Side-chain swaps in a minibinder against Arabidopsis HCS1

The target is chloroplastic biotin--protein ligase 1 (HCS1) from Arabidopsis thaliana, an enzyme that attaches biotin to carboxylases. The site is an exposed strand edge and a largely nonpolar patch between that strand and a helix. All structures and changes in binding described here are computational predictions, not experimental observations.

Target sequence: AMESDASCSLVLCGKSSVETEVAKGLKNKNSLKLPDNTKVSLILESEAKNLVKDDDNSFNLSLFMNSIITHRFGRFLIWSPRLSSTHDVVSHNFSELPVGSVCVTDIQFKGRGRTKNVWESPKGCLMYSFTLEMEDGRVVPLIQYVVSLAVTEAVKDVCDKKGLPYIDVKIKWPNDLYVNGLKVGGILCTSTYRSKKFNVSVGVGLNVDNGQPTTCLNAVLKGMAPESNLLKREEILGAFFHKFEKFFDLFMDQGFKSLEELYYRTWLHSEQRVIVEDKVEDQVVQNVVTIQGLTSSGYLLAVGDDNQMYELHPDGNSFDFFKGLVRRKI

Starting binder, 86 residues: MTIKITFKIEAMKMEIEIEITVSDPEEAAEIFRWLLELAEEFGADEVEIEVRVEENGKTYKFTVKVSDPEEALRILEEIIKLIKEL

The predicted pose of the binder on its target:
Amino acid sequence: AMESDASCSLVLCGKSSVETEVAKGLKNKNSLKLPDNTKVSLILESEAKNLVKDDDNSFNLSLFMNSIITHRFGRFLIWSPRLSSTHDVVSHNFSELPVGSVCVTDIQFKGRGRTKNVWESPKGCLMYSFTLEMEDGRVVPLIQYVVSLAVTEAVKDVCDKKGLPYIDVKIKWPNDLYVNGLKVGGILCTSTYRSKKFNVSVGVGLNVDNGQPTTCLNAVLKGMAPESNLLKREEILGAFFHKFEKFFDLFMDQGFKSLEELYYRTWLHSEQRVIVEDKVEDQVVQNVVTIQGLTSSGYLLAVGDDNQMYELHPDGNSFDFFKGLVRRKI
Amino acid sequence: MTIKITFKIEAMKMEIEIEITVSDPEEAAEIFRWLLELAEEFGADEVEIEVRVEENGKTYKFTVKVSDPEEALRILEEIIKLIKEL
């Protein structure tokens, strides 16, 4: 069988000489692997002249690296023009990569070489994945909220610095990003526990300059300020790591409480009334509750007409947020 | 004796997997207690724990998939009892 003969080129780029030496070591050992026995070729950024095109839709490695001011996150970059999954790159090679390494691609697809249903994202979408470590398992799921906050604040920061109008990116619990009622992004986190640490891999997709499948940030911006400069994926990603590193430090030091006020300013659900279905004596009963925020566990906190507080959970079978909520009395 | 414990949980659409190997049923009991406490802290609706035991060239596999912590603990205690009898 020939289904495992796929190949992939990964360009390695470091912010400083420390990260560049790591890249050289990885290349010399050919240390990175992908699922399904995909053959991996590692290329240093200094060697990638033939792969780096003067193409305004390709991710600009030097533009991104010049923007990085962080001490930990985003200082080691892995790029490929096409990948099946940026998340697989960083999660499968977690122990080989510096913590905080980021993988970016221009086009992400699903499937293998022998499948007939290969999907490709359009160019212009910011598709990236990066790593972090946490020791306290109790707060691991809350990292998703820190990431989504950092995305929304990065967009605000870039727009502000470029003199652009505010793009109101909202967070839809638990891991989606919206503008004007349309999805513009999503976050996927996974974790494994090894050597007394939670290894966390974070994937983010953000519609910056793509027109499909819904809308993108630059389409919204053109509607607001037609002659303005547009947003670049590299600028957003640089701002993301600046915001994320600050928020992550606050989160790890003081808990999610330290970020809650800012989070609720960007949250789609403030005082939202929703209908929750309960089963009473084999009948479905609909009740109205008002969303108040997040519980300490990270689920939705709501109040009913009885003034009692409830925790709302997905029922696991619904793909409609409002239809699938299950009420627990606190 | 080799006891491999795999714990899988989903909390707020985040997948978390813990895999721990111990050689002693009493250590396994402590790991089970820790995993159930973690599931409680995540506010998880359901947990899945797989226990794989290798002893004297034989492999035994137990799976616990429940939403009730009291039932989970009872089942895991029975599993510990069975492991000690191997």
């Amino acid at each position: 069988a020939m289904e495992s003969d796929a190949s992939c080129s990964l360009v390695l780029c470091g912010k400083s000489s420390v990260e560049t030496e790591v890249a050289k070591g990885l290349k010399n050992k050919n240390s990175l692997k992908l699922p399904d026995n995909t053959k991996v070729s590692l290329i240093l950024e200094s060697e990638a002249k033939n792969l780096v095109k003067d193409d305004d839709n390709s991710f600009n490695l030097s533009l991104f690296m010049n923007s990085i001011i962080t001490h930990r996150f985003g200082r080691f970059l892995i790029w490929s023009p096409r990948l099946s999954s940026t998340h697989d790159v960083v999660s499968h090679n977690f122990s080989e990569l510096p913590v905080g390494s980021v993988c970016v691609t221009d086009i992400q697809f699903k499937g293998r070489g022998r499948t007939k249903n290969v999907w490709e994202s359009p160019k212009g979408c910011l598709m990236y994945s990066f790593t972090l470590e946490m020791e306290d398992g109790r707060v691991v799921p809350l990292i998703q909220y820190v990431v989504s906050l950092a995305v929304t604040e990065a967009v605000k920061d870039v727009c502000d610095k470029k003199g652009l109008p505010y793009i109101d990116v909202k967070i839809k619990w638990p891991n989606d990003l919206y503008v004007n009622g349309l999805k513009v992004g999503g976050i996927l986190c996974t974790s494994t526990y090894r050597s007394k640490k939670f290894n966390v891999s974070v994937g983010v997709g953000l519609n910056v300059d793509n027109g499909q499948p819904t809308t993108c940030l630059n389409a919204v911006l053109k509607g607001m300020a037609p002659e303005s400069n547009l947003l670049k994926r590299e600028e957003i990603l640089g701002a993301f790591f600046h915001k994320f590193e600050k928020f992550f430090d606050l989160f790890m030091d003081q808990g999610f409480k330290s970020l809650e006020e800012l989070y609720y300013r960007t949250w789609l659900h403030s005082e939202q009334r929703v209908i929750v279905e309960d089963k009473v004596e084999d009948q479905v009963v609909q009740n109205v509750v008002t969303i108040q925020g997040l519980t300490s566990s990270g689920y939705l906190l709501a109040v009913g007409d009885d003034n009692q507080m409830y925790e709302l959970h997905p029922d696991g079978n619904s793909f409609d947020f409002f239809k699938g909520l299950v009420r627990r009395k606190i | 004796m080799t006891i491999k414990i795999t714990f899988k949980i989903e909390a707020m659409k985040m997948e978390i997997e813990i895999e721990i190997t111990v050689s002693d049923p009493e250590e396994a009991a402590e790991i089970f207690r820790w995993l159930l406490e973690l599931a409680e802290e995540f506010g998880a609706d359901e947990v899945e724990i797989e226990v794989r035991v290798e002893e004297n060239g034989k492999t035994y596999k137990f799976t616990v998939k429940v939403s009730d912590p009291e039932e989970a603990l009872r089942i895991l205690e029975e599993i510990i009892k069975l492991i000690k009898e191997l």

The binder's second strand pairs with the target's strand edge, through backbone hydrogen bonds from E15 and E17 to target S191 and Y193. Binder M12, M14, I16 and I18 cover the nearby patch. On the binder's first helix, W34 meets target Y193, while L38, E41 and F42 gather around target R138. This design is the first baseline, and a mutant that scores above the baseline replaces it.

Mutant 1 combines M14L and D45Y, and predicted binding is reduced. On the second strand, M14 reaches target V140, I143, Q144, C189, T190 and V200, whereas the shorter, branched leucine meets only V140, P141 and C189. In a binder loop, Y45 trades a salt bridge with target R328 for hydrogen bonds and packing with H313 and R328. Either the lost reach or the lost charge pair could be responsible.

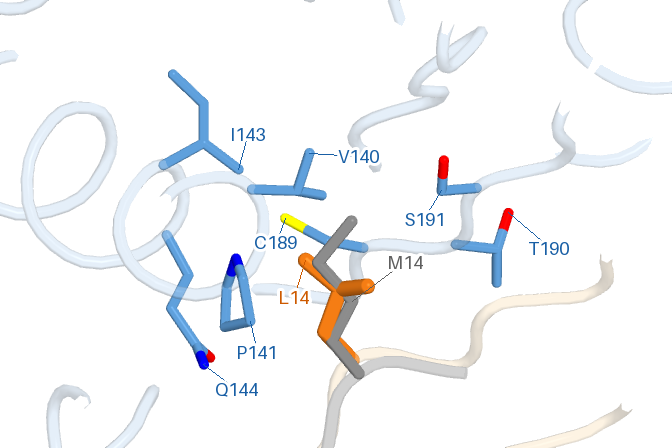
M14L beside target V140, I143, Q144 and C189, with the old side chain gray, the new one orange and target residues blue. Here and below, any dashes link polar atoms that lie close in one sampled model; some don't hold up in repeat predictions, and the text doesn't count them.

Mutant 2 carries I16L, A28L, E41K and V64I, and it scores slightly above the baseline. On the second strand, L16 keeps target S191 and F198 and exchanges P141 for T192. K41 lies against target R138 as the glutamate does, despite the reversed charge. Binder positions 28 (first helix) and 64 (fourth strand) make no lasting target contact. Nothing here singles out a cause, and all four swaps enter the baseline.

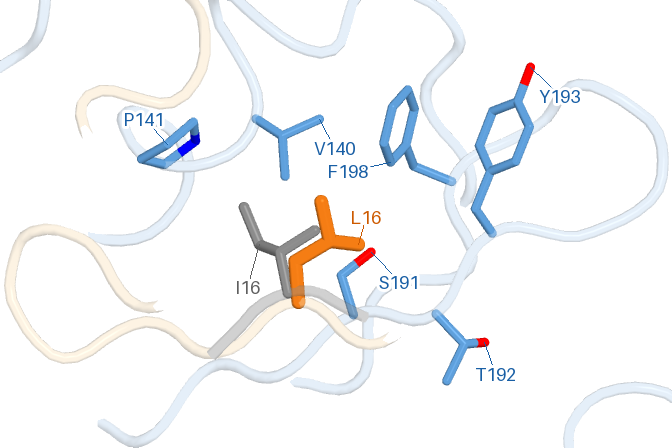
I16L near target P141, S191, T192 and F198.

Mutant 3 is L16F alone, and predicted affinity decreases sharply. The ring contacts target V140 and P141 instead of S191, T192 and F198, and binder M14 and L38 lose target V200 and F198, respectively. A rigid aromatic ring is probably too bulky to fit here without disturbing its neighbours.

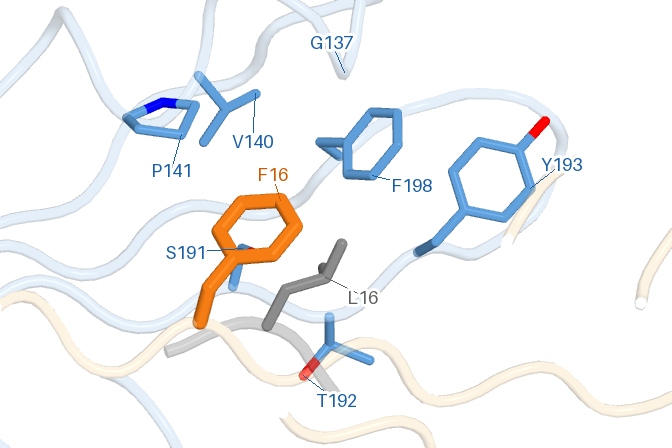
L16F among target V140, P141, S191 and F198.

Mutant 4 pairs A11S with L16I, and the modelled interaction gets much weaker. The binder adopts a different pose, with I16 against target Y145 and away from the strand edge. On the first strand, A11 only grazes target Y299 and Q144, and the more polar serine holds no stable contact. Neither swap can be blamed separately.

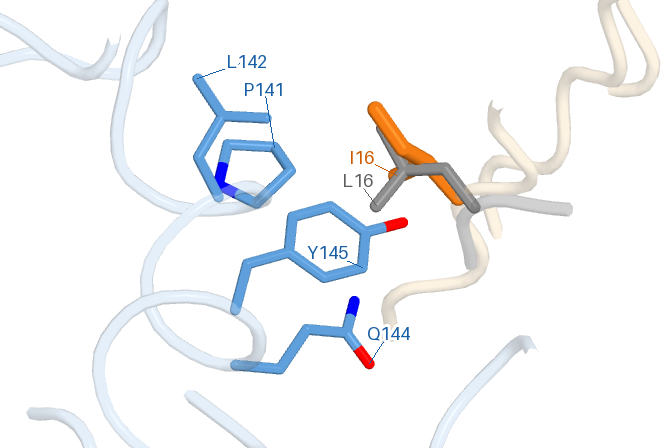
L16I near target P141, Q144 and Y145, with the old binder laid onto the new pose.

Mutant 5, A11V with L16I, scores far below the baseline. The larger valine rests on target P141 and Y299, while I16 keeps S191 and F198 but loses T192. Binder M12 loses target W173 and S297, and M14 loses P141. Valine may be displacing these methionines, although its effect is mixed with that of L16I.

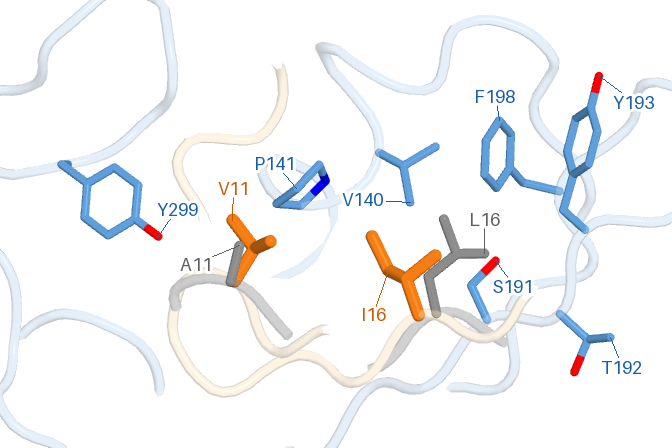
L16I and A11V with target P141, S191, F198 and Y299.

Mutant 6 joins L16I to L38W, a combination predicted to be strongly deleterious. I16 retains only target F198. On the helix, L38 also contacts F198, but tryptophan merely brushes target G137, and binder W34 and F42 lose target Y193 and V140, respectively. The large ring may keep the helix from seating, though L16I could contribute.

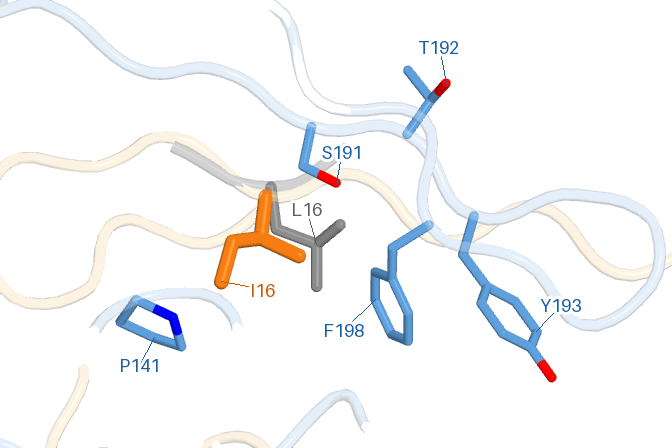
L16I beside target S191, T192, Y193 and F198.

Mutant 7 is the single swap L16M, and predicted binding is essentially unchanged. Methionine keeps target F198 and exchanges S191 and T192 for G137, V140 and P141. A flexible nonpolar chain seems able to adapt where phenylalanine cannot. The baseline keeps L16.

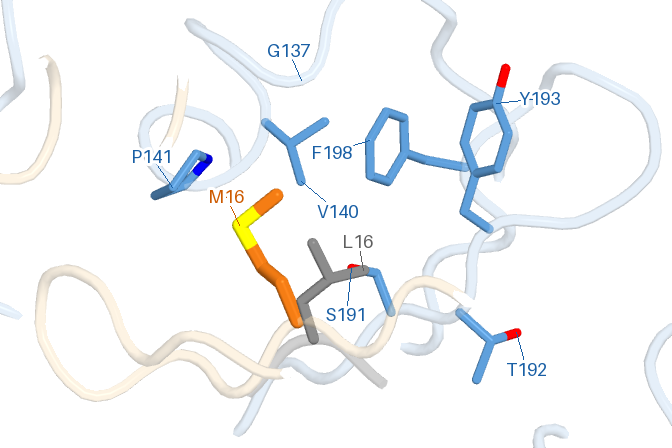
L16M among target G137, V140, P141 and F198.

Mutant 8 makes the swaps L16I and K41Q, and predicted affinity increases. I16 spans target P141, S191 and F198. Glutamine stays against target R138 and adds a hydrogen bond to its backbone. Removing a positive charge beside an arginine plausibly helps too. Since L16I also appears in mutants 4 to 6, K41Q is the likelier source of the gain, though it is not tested alone. Both swaps enter the baseline.

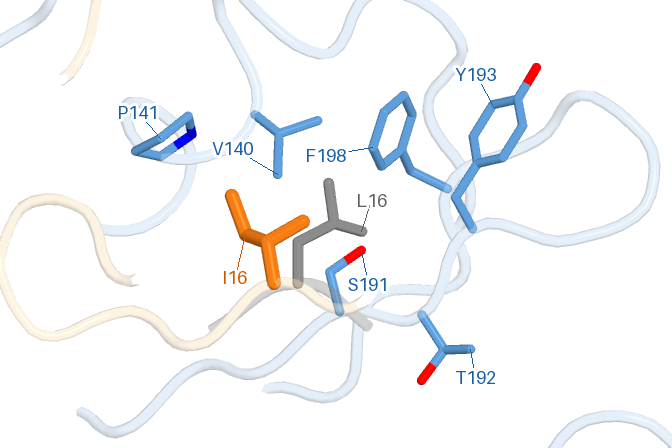
L16I with target V140, P141, S191 and F198.

Mutant 9 carries M14I and Q41K, and predicted binding is greatly reduced. The binder cannot be placed reliably, so there are no new contacts to read. Isoleucine branches near the backbone and may lack methionine's reach toward target I143 and C189, while lysine restores a positive charge at the position facing target R138.

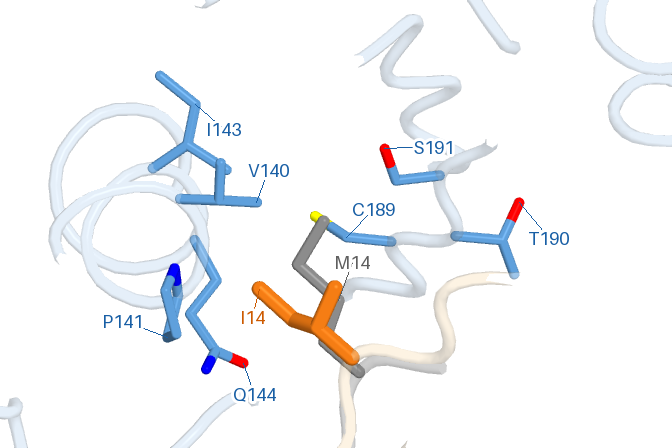
M14I with target V140, I143, Q144 and C189.

Mutant 10, I18L with Q41K, scores far below the baseline. Its pose is too uncertain for contacts to explain the result. In the baseline, I18 on the second strand lies against target Y193 and F198, and Q41 bonds to the backbone of target R138. Leucine's different shape could upset the former arrangement, and lysine the latter.

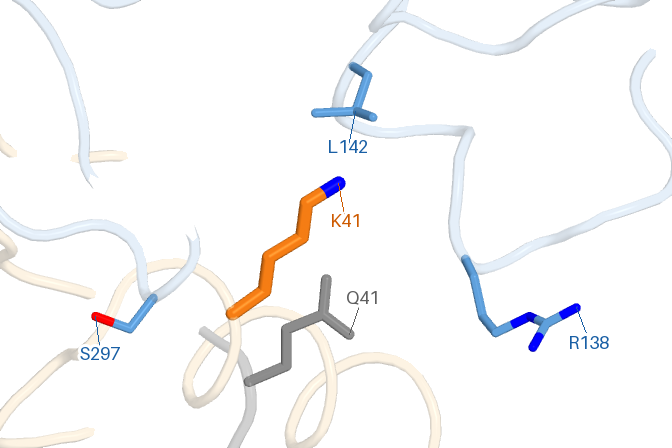
Q41K near target R138, L142 and S297.

Mutant 11 combines W34E and Q41K, and the modelled interaction gets far weaker. W34 covers target Y193 and F198, an aromatic surface that should suit a charged glutamate poorly. Neither E34 nor K41 keeps a stable target contact, and binder E19 loses its backbone hydrogen bond to target Y193. Every mutant so far with both I16 and K41 scores far below its baseline, so that pairing may account for some of the losses in mutants 4 to 6 and 9 to 11.

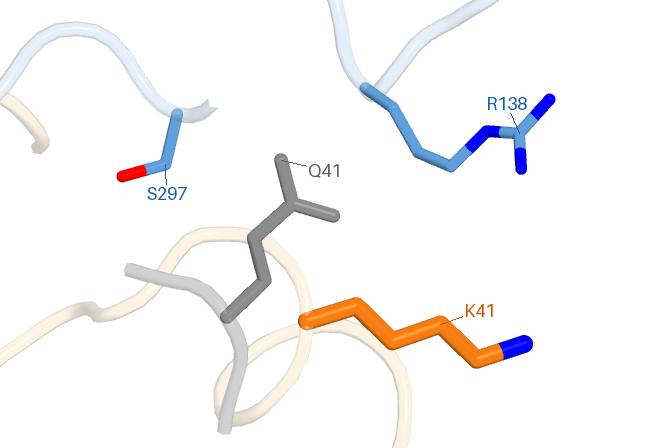
Q41K beside target R138 and S297.

Mutant 12 introduces K4R, Q41W and P69E, and predicted binding is improved. Like glutamine, tryptophan lies on target R138 and hydrogen-bonds to its backbone, but the broad ring also reaches S296 and S297 in a target loop. Binder I16 gains target V140. Binder positions 4 (first strand) and 69 (second helix) have no lasting target contact before or after, which points to W41 without excluding effects on the binder's fold. All three swaps enter the baseline.

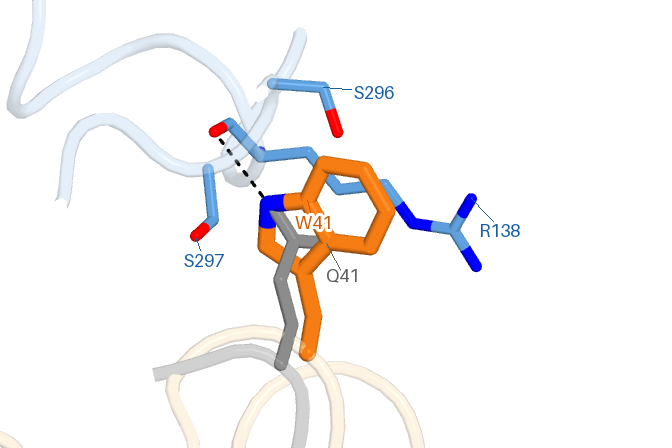
Q41W with target R138, S296 and S297.

Mutant 13 carries R4K, W41Y and E69P, and predicted affinity decreases slightly. Tyrosine keeps target R138 and S297 but loses S296 and the hydrogen bond to the R138 backbone, suggesting that the smaller ring does only part of tryptophan's job. The reversions at binder positions 4 and 69 remain off the interface, but may share in the effect.

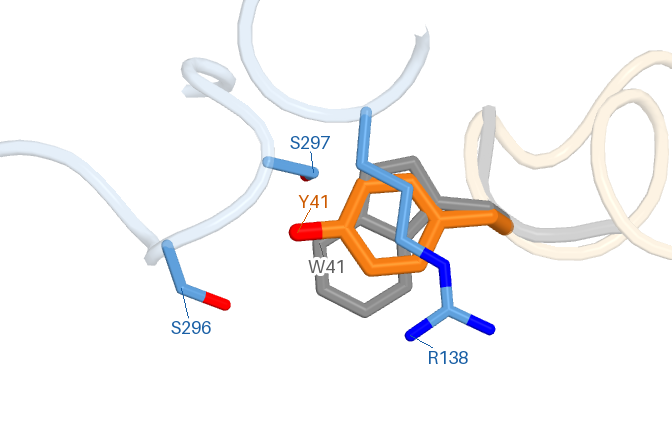
W41Y with target R138, S296 and S297.

Mutant 14 is F42N alone, which is predicted to be deleterious. On the first helix, F42 lies across target G137, R138 and P141. Asparagine keeps the backbone hydrogen bond to target Y299 but none of this packing, and binder M14 and I16 lose target P141 and V140, respectively. A small polar side chain apparently cannot replace the ring against the target's helix.

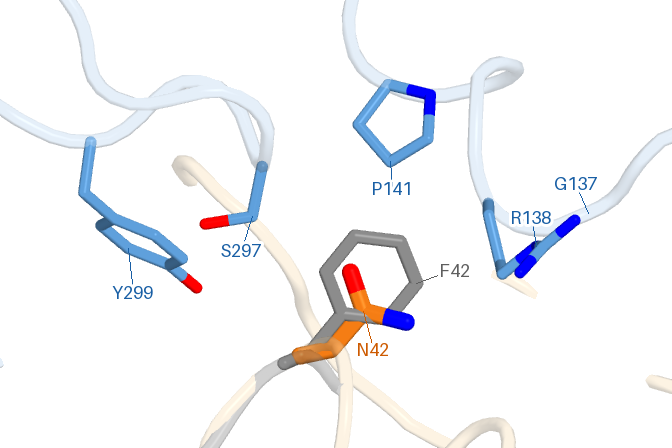
F42N near target G137, R138, P141 and Y299.

The best design is mutant 12, whose predicted binding is greatly improved over the start. It carries K4R, A28L, E41W, V64I and P69E, with position 16 back at isoleucine.

Final binder: MTIRITFKIEAMKMEIEIEITVSDPEELAEIFRWLLELAEWFGADEVEIEVRVEENGKTYKFTIKVSDEEEALRILEEIIKLIKEL

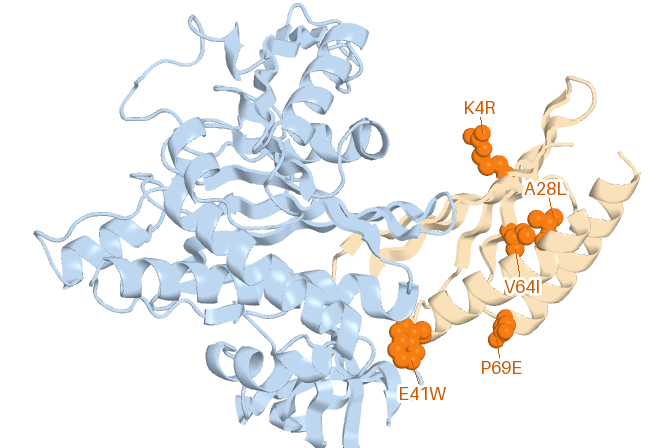
The whole final complex, with the target pale blue, the binder pale orange and side chains that differ from the start as orange spheres.

The predictions favor a binder that pairs its backbone at positions 15, 17 and 19 with target S191 and Y193 and covers the adjoining patch with nonpolar side chains. Flexible methionines suit position 12, against target P141, W173 and Y299, and position 14, reaching target I143 and C189. Position 16 takes a medium-sized nonpolar residue: leucine or methionine, or isoleucine when position 41 is not lysine. Binder I18 and W34 cover target Y193 and F198, while L38 and F42 cover the target helix around G137 and R138. At position 41, the predictions prefer an uncharged side chain that hydrogen-bonds to the backbone of target R138, with tryptophan in the best design.

The clearest things to avoid, each shown by a single swap, are phenylalanine at 16 and asparagine in place of the ring at 42. The pairing of I16 with K41 is consistently disfavored, though always alongside another swap. Branched residues at 14, serine or valine at 11, leucine at 18, glutamate at 34, tryptophan at 38 and tyrosine at 45 also accompany reduced predicted binding, but their individual costs remain uncertain.